Researcher: The site on CwlK, a peptidoglycan L-alanyl-D-glutamate endopeptidase from Gemmataceae, mixes aromatic and aliphatic side chains with charged ones. A binder has to cover the greasy parts without stranding a charge away from water or a partner. Our starting point is a helical minibinder of 66 residues.

Target: MNDRDINHLHPDLQPLCRKWLAQCHEQVIDSFVIYTWRSPAEQDALYAQGRTAPGKIITNAKGGQSKHNFTLPDGTPASKAFDFAIRRKDGTLNWSVGSSEWKAAVAIGKALGLIWGGDFRSIIDSDHFELP

Starting binder: QKLSESEKAEVEEKLEIVRQILTELFKEMKELEDRGEDKSPKFKEVFAKFGIYLKIKTSLENQLEQ

Modeller: All structures and shifts in binding here are computed, and none is confirmed by experiment. At the start, binder Arg19, Leu22, Leu54 and Lys57 gather around target Trp95. Binder Phe26 rests on target Phe32 and Leu93, while binder Phe47 covers target Asn2, Asp3, Arg4 and Tyr35.

Researcher: If we make Phe47→Leu + Leu54→Glu in the binder, do we lose affinity?

Modeller: Yes, predicted affinity falls, and no reliable pose emerges. Both sit on helix 2. Leucine offers less surface than the Phe47 ring, and glutamate brings charge to where Leu54 meets target Ile34 and Trp95. Either could be responsible.

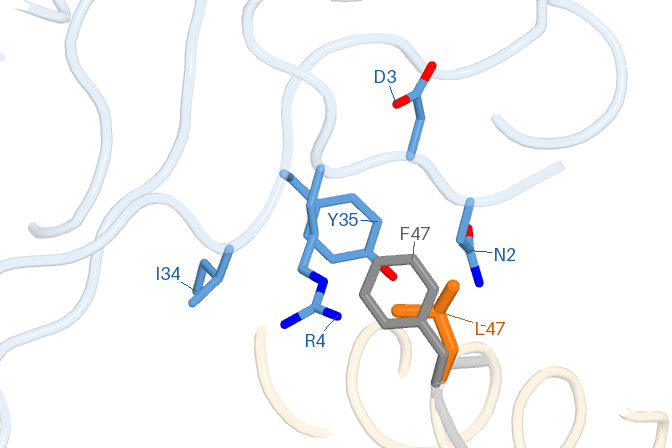
Phe47→Leu is laid onto the earlier pose near target Arg4 and Tyr35, with the old side chain gray, the new one orange and target residues blue. These views use one predicted model apiece and draw its polar contacts as dashes; the text goes by what most predictions agree on, which may be fewer bonds.

Researcher: Does Leu22→Met improve affinity?

Modeller: No, computed affinity drops. Leu22, on helix 1, lies against target Trp95, and with methionine the binder's placement is uncertain. Both are hydrophobic, so leucine's branched, less flexible shape probably matters.

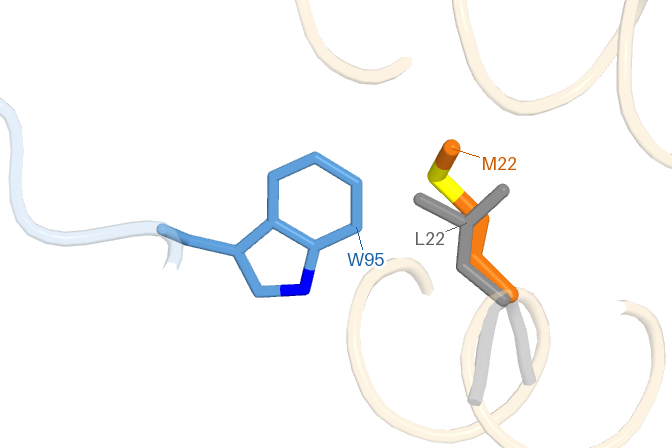
Leu22→Met is shown beside target Trp95.

Researcher: Sort Glu33→Ser + Lys44→Leu + Thr58→Val: stronger binder, weaker binder or no change.

Modeller: No real change is predicted, though the pose differs. Binder position 33 gives up its salt bridge to target Arg4, position 44 loses a glancing contact with target Met1, and position 58 moves from target Asp125 to Ala111 and Leu112. That says little about the original interface, and we keep the starting design.

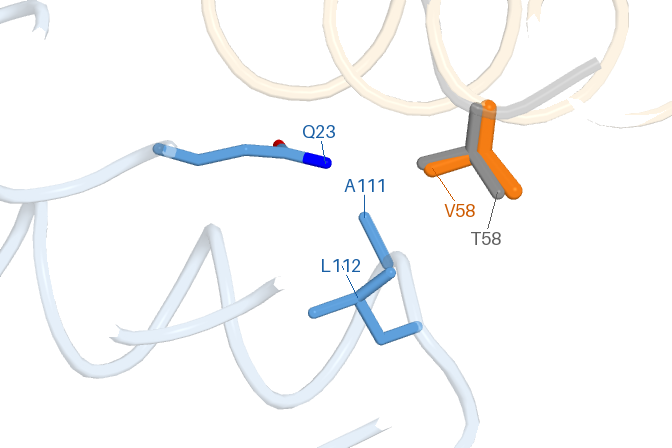
Thr58→Val appears near target Ala111 and Leu112, with the old binder laid onto the new pose.

Researcher: Does binding get worse or better with Ser59→Ala + Glu61→Tyr + Glu65→Ala?

Modeller: Better, by prediction, making this the best design so far. On helix 2, Glu61 only grazes target Trp95 and Ser126, whereas Tyr61 settles against target Ile124. Binder Ala59 and Ala65 have little contact, and binder Phe26 gains target Arg87. A ring covering isoleucine is a plausible benefit, but the mutations aren't separated.

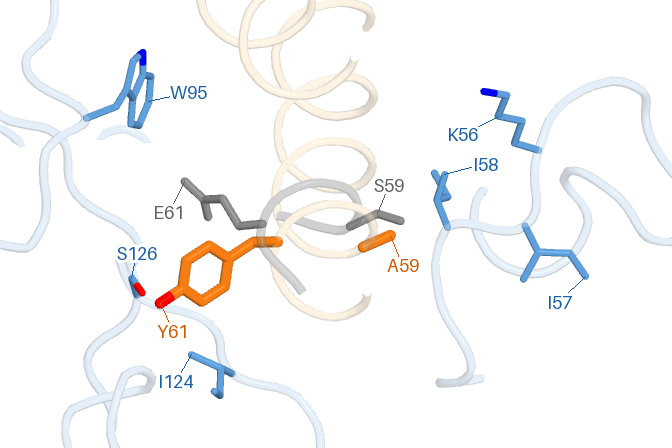
Glu61→Tyr and Ser59→Ala are shown with target Lys56, Ile58, Trp95 and Ile124.

Researcher: If we add Glu33→Gln + Phe50→Tyr to that design, do we lose affinity?

Modeller: Yes, modelled affinity falls sharply, with no dependable pose. Glutamine cannot keep the salt bridge to target Arg4, and tyrosine adds a hydroxyl where binder Phe50 touches target Ile34 and Leu93. Burying it without a partner may be costly.

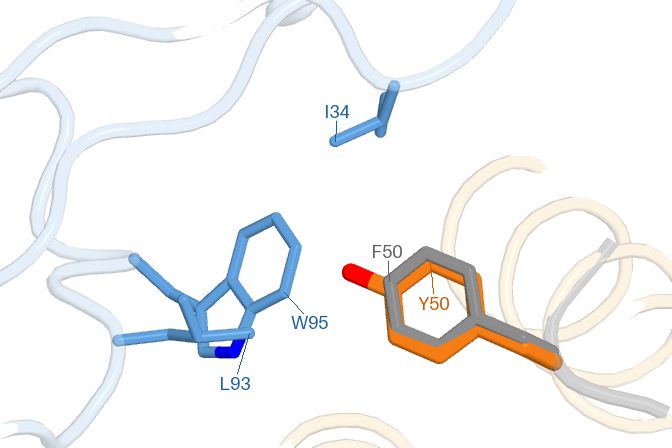
Phe50→Tyr is laid onto the earlier pose beside target Ile34, Leu93 and Trp95.

Researcher: Tell me whether Phe26→Trp + Glu33→Val + Phe47→Leu improves affinity.

Modeller: No, predicted affinity drops a long way, and the binder has no clear placement. Tryptophan may crowd the space among target Phe32, Arg87 and Leu93. Valine also removes the charge facing target Arg4, and leucine removes the ring against target Tyr35, so the blame can't be assigned.

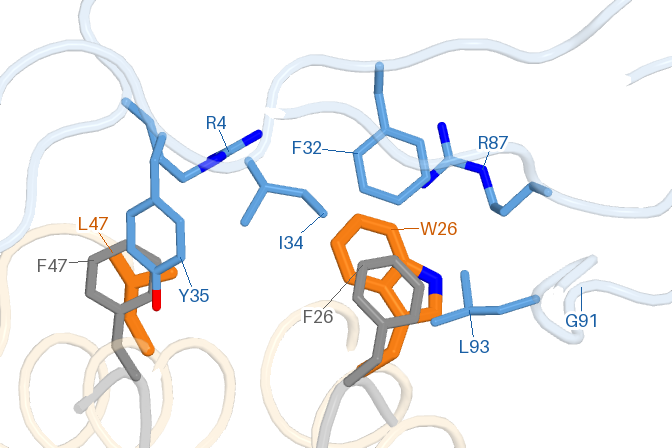
Phe47→Leu and Phe26→Trp are shown with target Arg4, Phe32, Tyr35 and Leu93.

Researcher: Which bin takes Phe26→Lys + Asp38→Ser: stronger, weaker or unchanged?

Modeller: Much weaker, as computed, and the pose is unresolved. Binder Asp38 sits in a loop with no lasting target contact. Suspicion therefore falls on Lys26, which replaces a ring with a charge beside hydrophobic target Phe32 and Leu93 and positive Arg87.

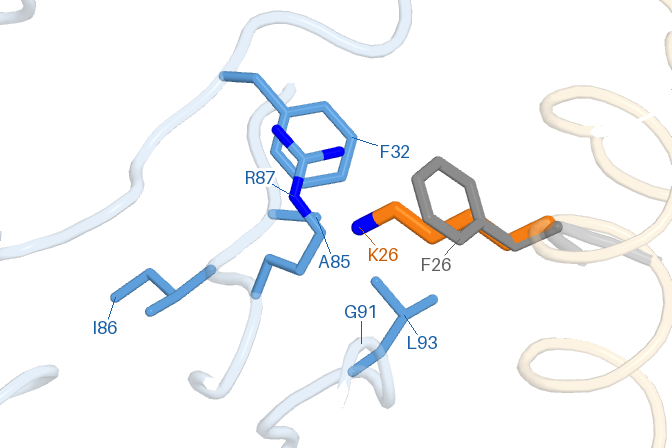
Phe26→Lys is laid onto the earlier pose near target Phe32, Arg87 and Leu93.

Researcher: Is binding worse or better with Phe43→Thr + Lys44→Trp + Thr58→Leu?

Modeller: Far worse is the prediction, without a trustworthy pose. Beforehand, binder Phe43 only brushes target Arg4, binder Lys44 has no regular partner, and binder Thr58 skims the target loop around Ile124. Such light contacts don't explain so large a loss.

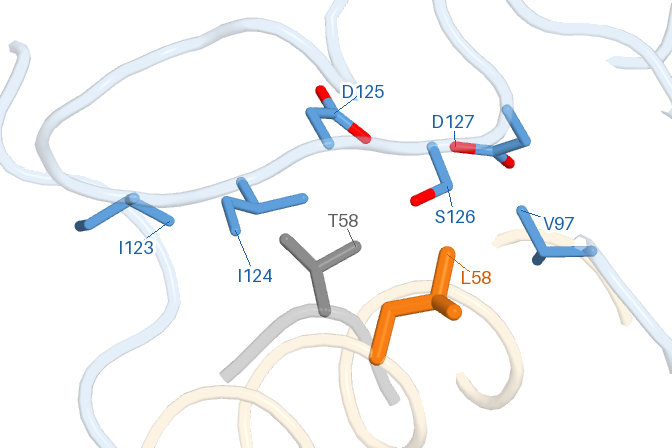
Thr58→Leu is shown near target Ile123, Ile124, Asp125 and Asp127.

Researcher: If we make Lys57→Leu, do we lose affinity?

Modeller: Yes, expected affinity falls steeply, and no convincing pose remains. In the best design so far, Lys57 on helix 2 lies along target Trp95 and forms a salt bridge with target Asp127. Lysine's hydrocarbon stem and charged tip seem to suit that pair, and leucine supplies only hydrocarbon.

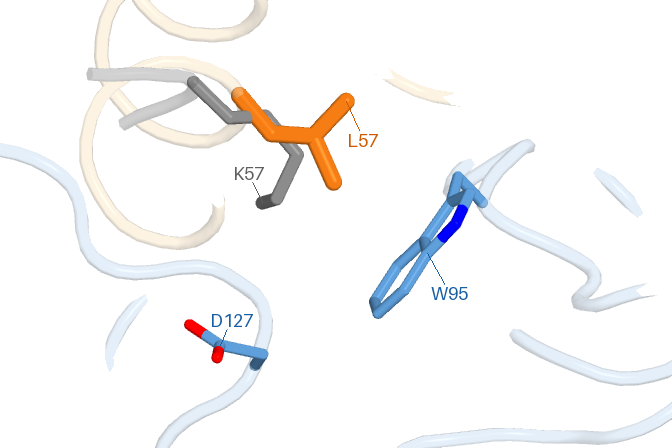
Lys57→Leu is shown with target Trp95 and Asp127.

Researcher: Does Gly51→Thr + Leu54→Tyr improve affinity?

Modeller: Yes, predicted affinity improves, and both are carried forward. Where Gly51 has no steady contact, Thr51 touches and hydrogen-bonds to target Tyr35. Binder Tyr54 keeps target Ile34, trades Trp95 for Tyr35 and hydrogen-bonds to Asp127. Together they appear to fill space while satisfying polar groups. Elsewhere, binder Thr23 gains a hydrogen bond to the backbone of target Leu93, and binder Lys30 reaches target Phe32.

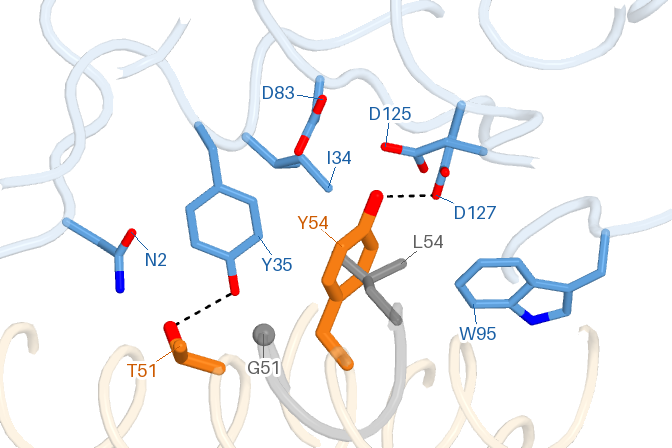
Leu54→Tyr and Gly51→Thr are shown with target Ile34, Tyr35, Trp95 and Asp127.

Researcher: Sort Lys27→Tyr + Lys55→Gln as stronger, weaker or no change.

Modeller: Weaker, in the prediction. Binder Tyr27 gains hydrogen bonds to the backbone of target Gly91 and Thr92. However, Gln55 keeps only target Ile58, losing lysine's contact with Leu46 and its salt bridge to Glu42. The new Thr23 hydrogen bond and Lys30 contact also go. These losses apparently outweigh the gains.

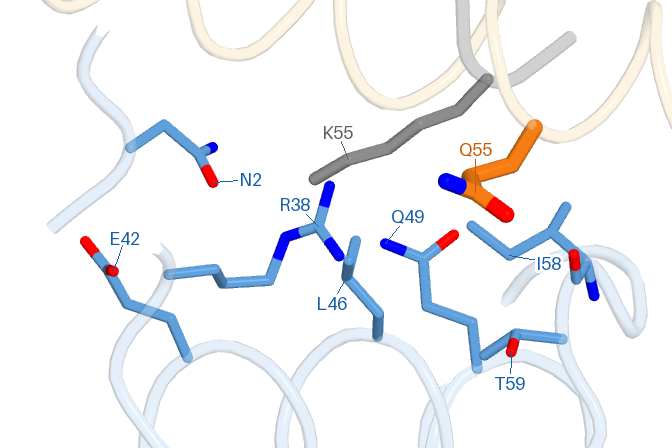
Lys55→Gln is shown near target Glu42, Leu46 and Ile58.

Researcher: Does binding get worse or better with Thr23→Pro + Phe26→Met + Lys55→Asp?

Modeller: Much worse, as modelled, and the binder can't be placed reliably. Proline lacks threonine's means of hydrogen-bonding to target Leu93, methionine removes the ring against target Phe32, and aspartate would put like charge near target Glu42. Any of these could contribute.

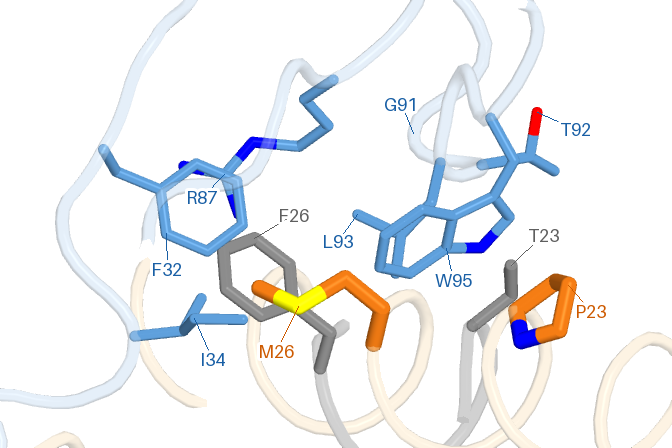
Phe26→Met and Thr23→Pro are shown with target Phe32, Thr92 and Leu93.

Researcher: If we make Arg19→Pro, do we lose affinity?

Modeller: No, we are predicted to gain it, and this becomes the best design so far. Pro19, on helix 1, rests on target Trp95 as arginine does. Farther away, binder Leu60 and Gln63 pick up target Lys56, binder Tyr54 switches its hydrogen bond from target Asp127 to Asp83, and binder Thr51 loses its bond to target Tyr35. Proline usually strains a helix. It may adjust the binder's seating here, but the contacts give no clear cause.

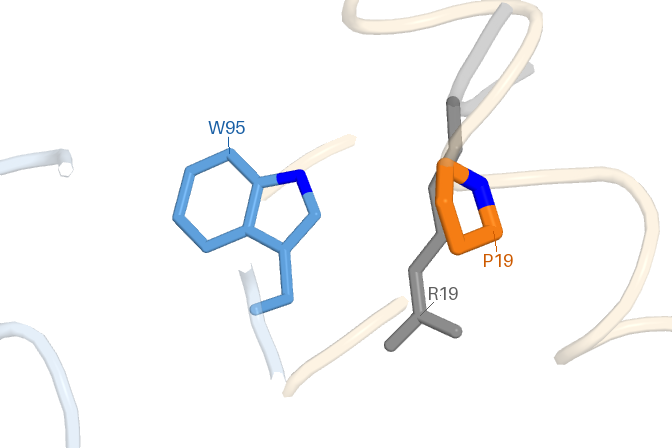
Arg19→Pro is shown beside target Trp95.

Researcher: On this background, does Lys57→Leu improve affinity?

Modeller: No, computed affinity drops. This time there is a pose to read: Leu57 still touches target Trp95, but the salt bridge to target Asp127 is gone and nearby packing shifts. That supports the inference that lysine's charge matters.

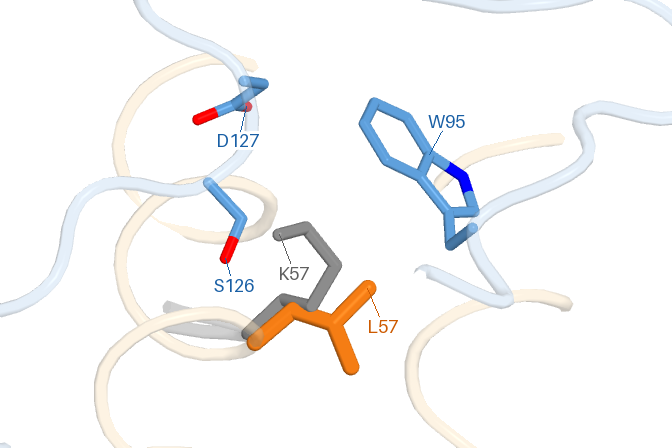
Lys57→Leu is shown with target Trp95, Ser126 and Asp127.

Researcher: Where does Leu22→Val + Lys57→Tyr belong: stronger, weaker or unchanged?

Modeller: Far weaker, by prediction, with no settled pose. Both binder positions flank target Trp95. Valine may be too short to reach it, and tyrosine cannot form the salt bridge with target Asp127.

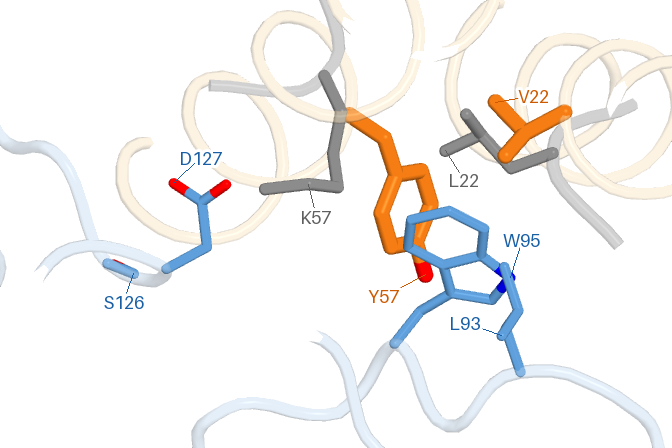
Lys57→Tyr and Leu22→Val are shown with target Leu93, Trp95 and Asp127.

Researcher: Is binding worse or better with Tyr54→Phe + Lys55→Phe?

Modeller: Better, as computed, and both are kept. Phe54 gives up the hydrogen bond to target Asp83 and lies against Tyr35, Trp95 and Asp127. Phe55 keeps target Leu46 and Ile58 while removing a positive charge that, in the preceding design, sits near target Arg38. Binder Thr51 regains its hydrogen bond to target Tyr35, and binder Tyr61 reaches target Trp95. Less repulsion and better hydrophobic cover may both help.

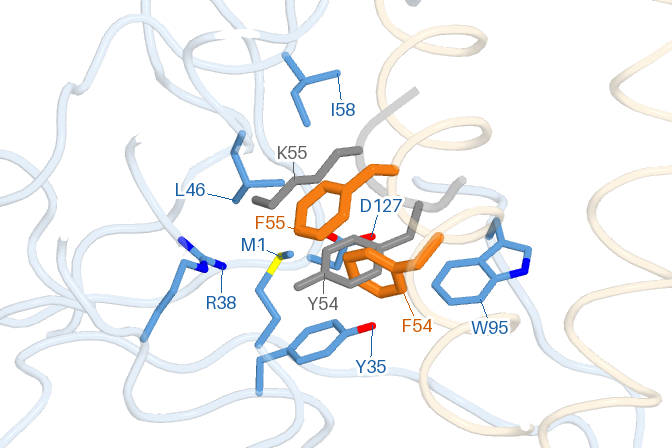
Tyr54→Phe and Lys55→Phe are shown with target Tyr35, Arg38, Leu46, Ile58 and Trp95.

Researcher: Which design is best overall?

Modeller: That one, carrying Arg19→Pro + Gly51→Thr + Leu54→Phe + Lys55→Phe + Ser59→Ala + Glu61→Tyr + Glu65→Ala. It is predicted to bind far better than the start, and its interface is modelled with confidence.

Final binder: QKLSESEKAEVEEKLEIVPQILTELFKEMKELEDRGEDKSPKFKEVFAKFTIYFFIKTALYNQLAQ

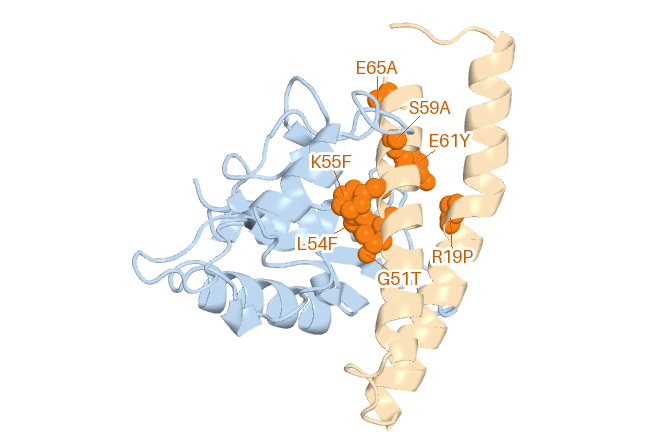
The final complex shows the target in pale blue and the binder in pale orange, with side chains that differ from the start as orange spheres.

Researcher: What does this target want from a binder?

Modeller: The predictions favor hydrophobic cover around target Trp95, supplied by binder Pro19, Leu22, Phe54, Tyr61 and the stem of Lys57. They also favor phenylalanine at binder positions 26 and 50 against target Leu93, at 47 against target Tyr35, and at 55 against target Leu46 and Ile58. The favored polar residues have partners: binder Lys57 pairs with target Asp127, and binder Glu33 with target Arg4, while binder Thr23 and Thr51 hydrogen-bond to the target's Leu93 backbone and Tyr35, respectively.

Only Pro19, Leu22 and Lys57 are supported by single mutations, so the rest is less certain. The predictions argue against reshaping Leu22 or removing the charge of Lys57. More tentatively, they argue against replacing the phenylalanines at 26, 47 and 50, or putting an acidic side chain at 54 or 55.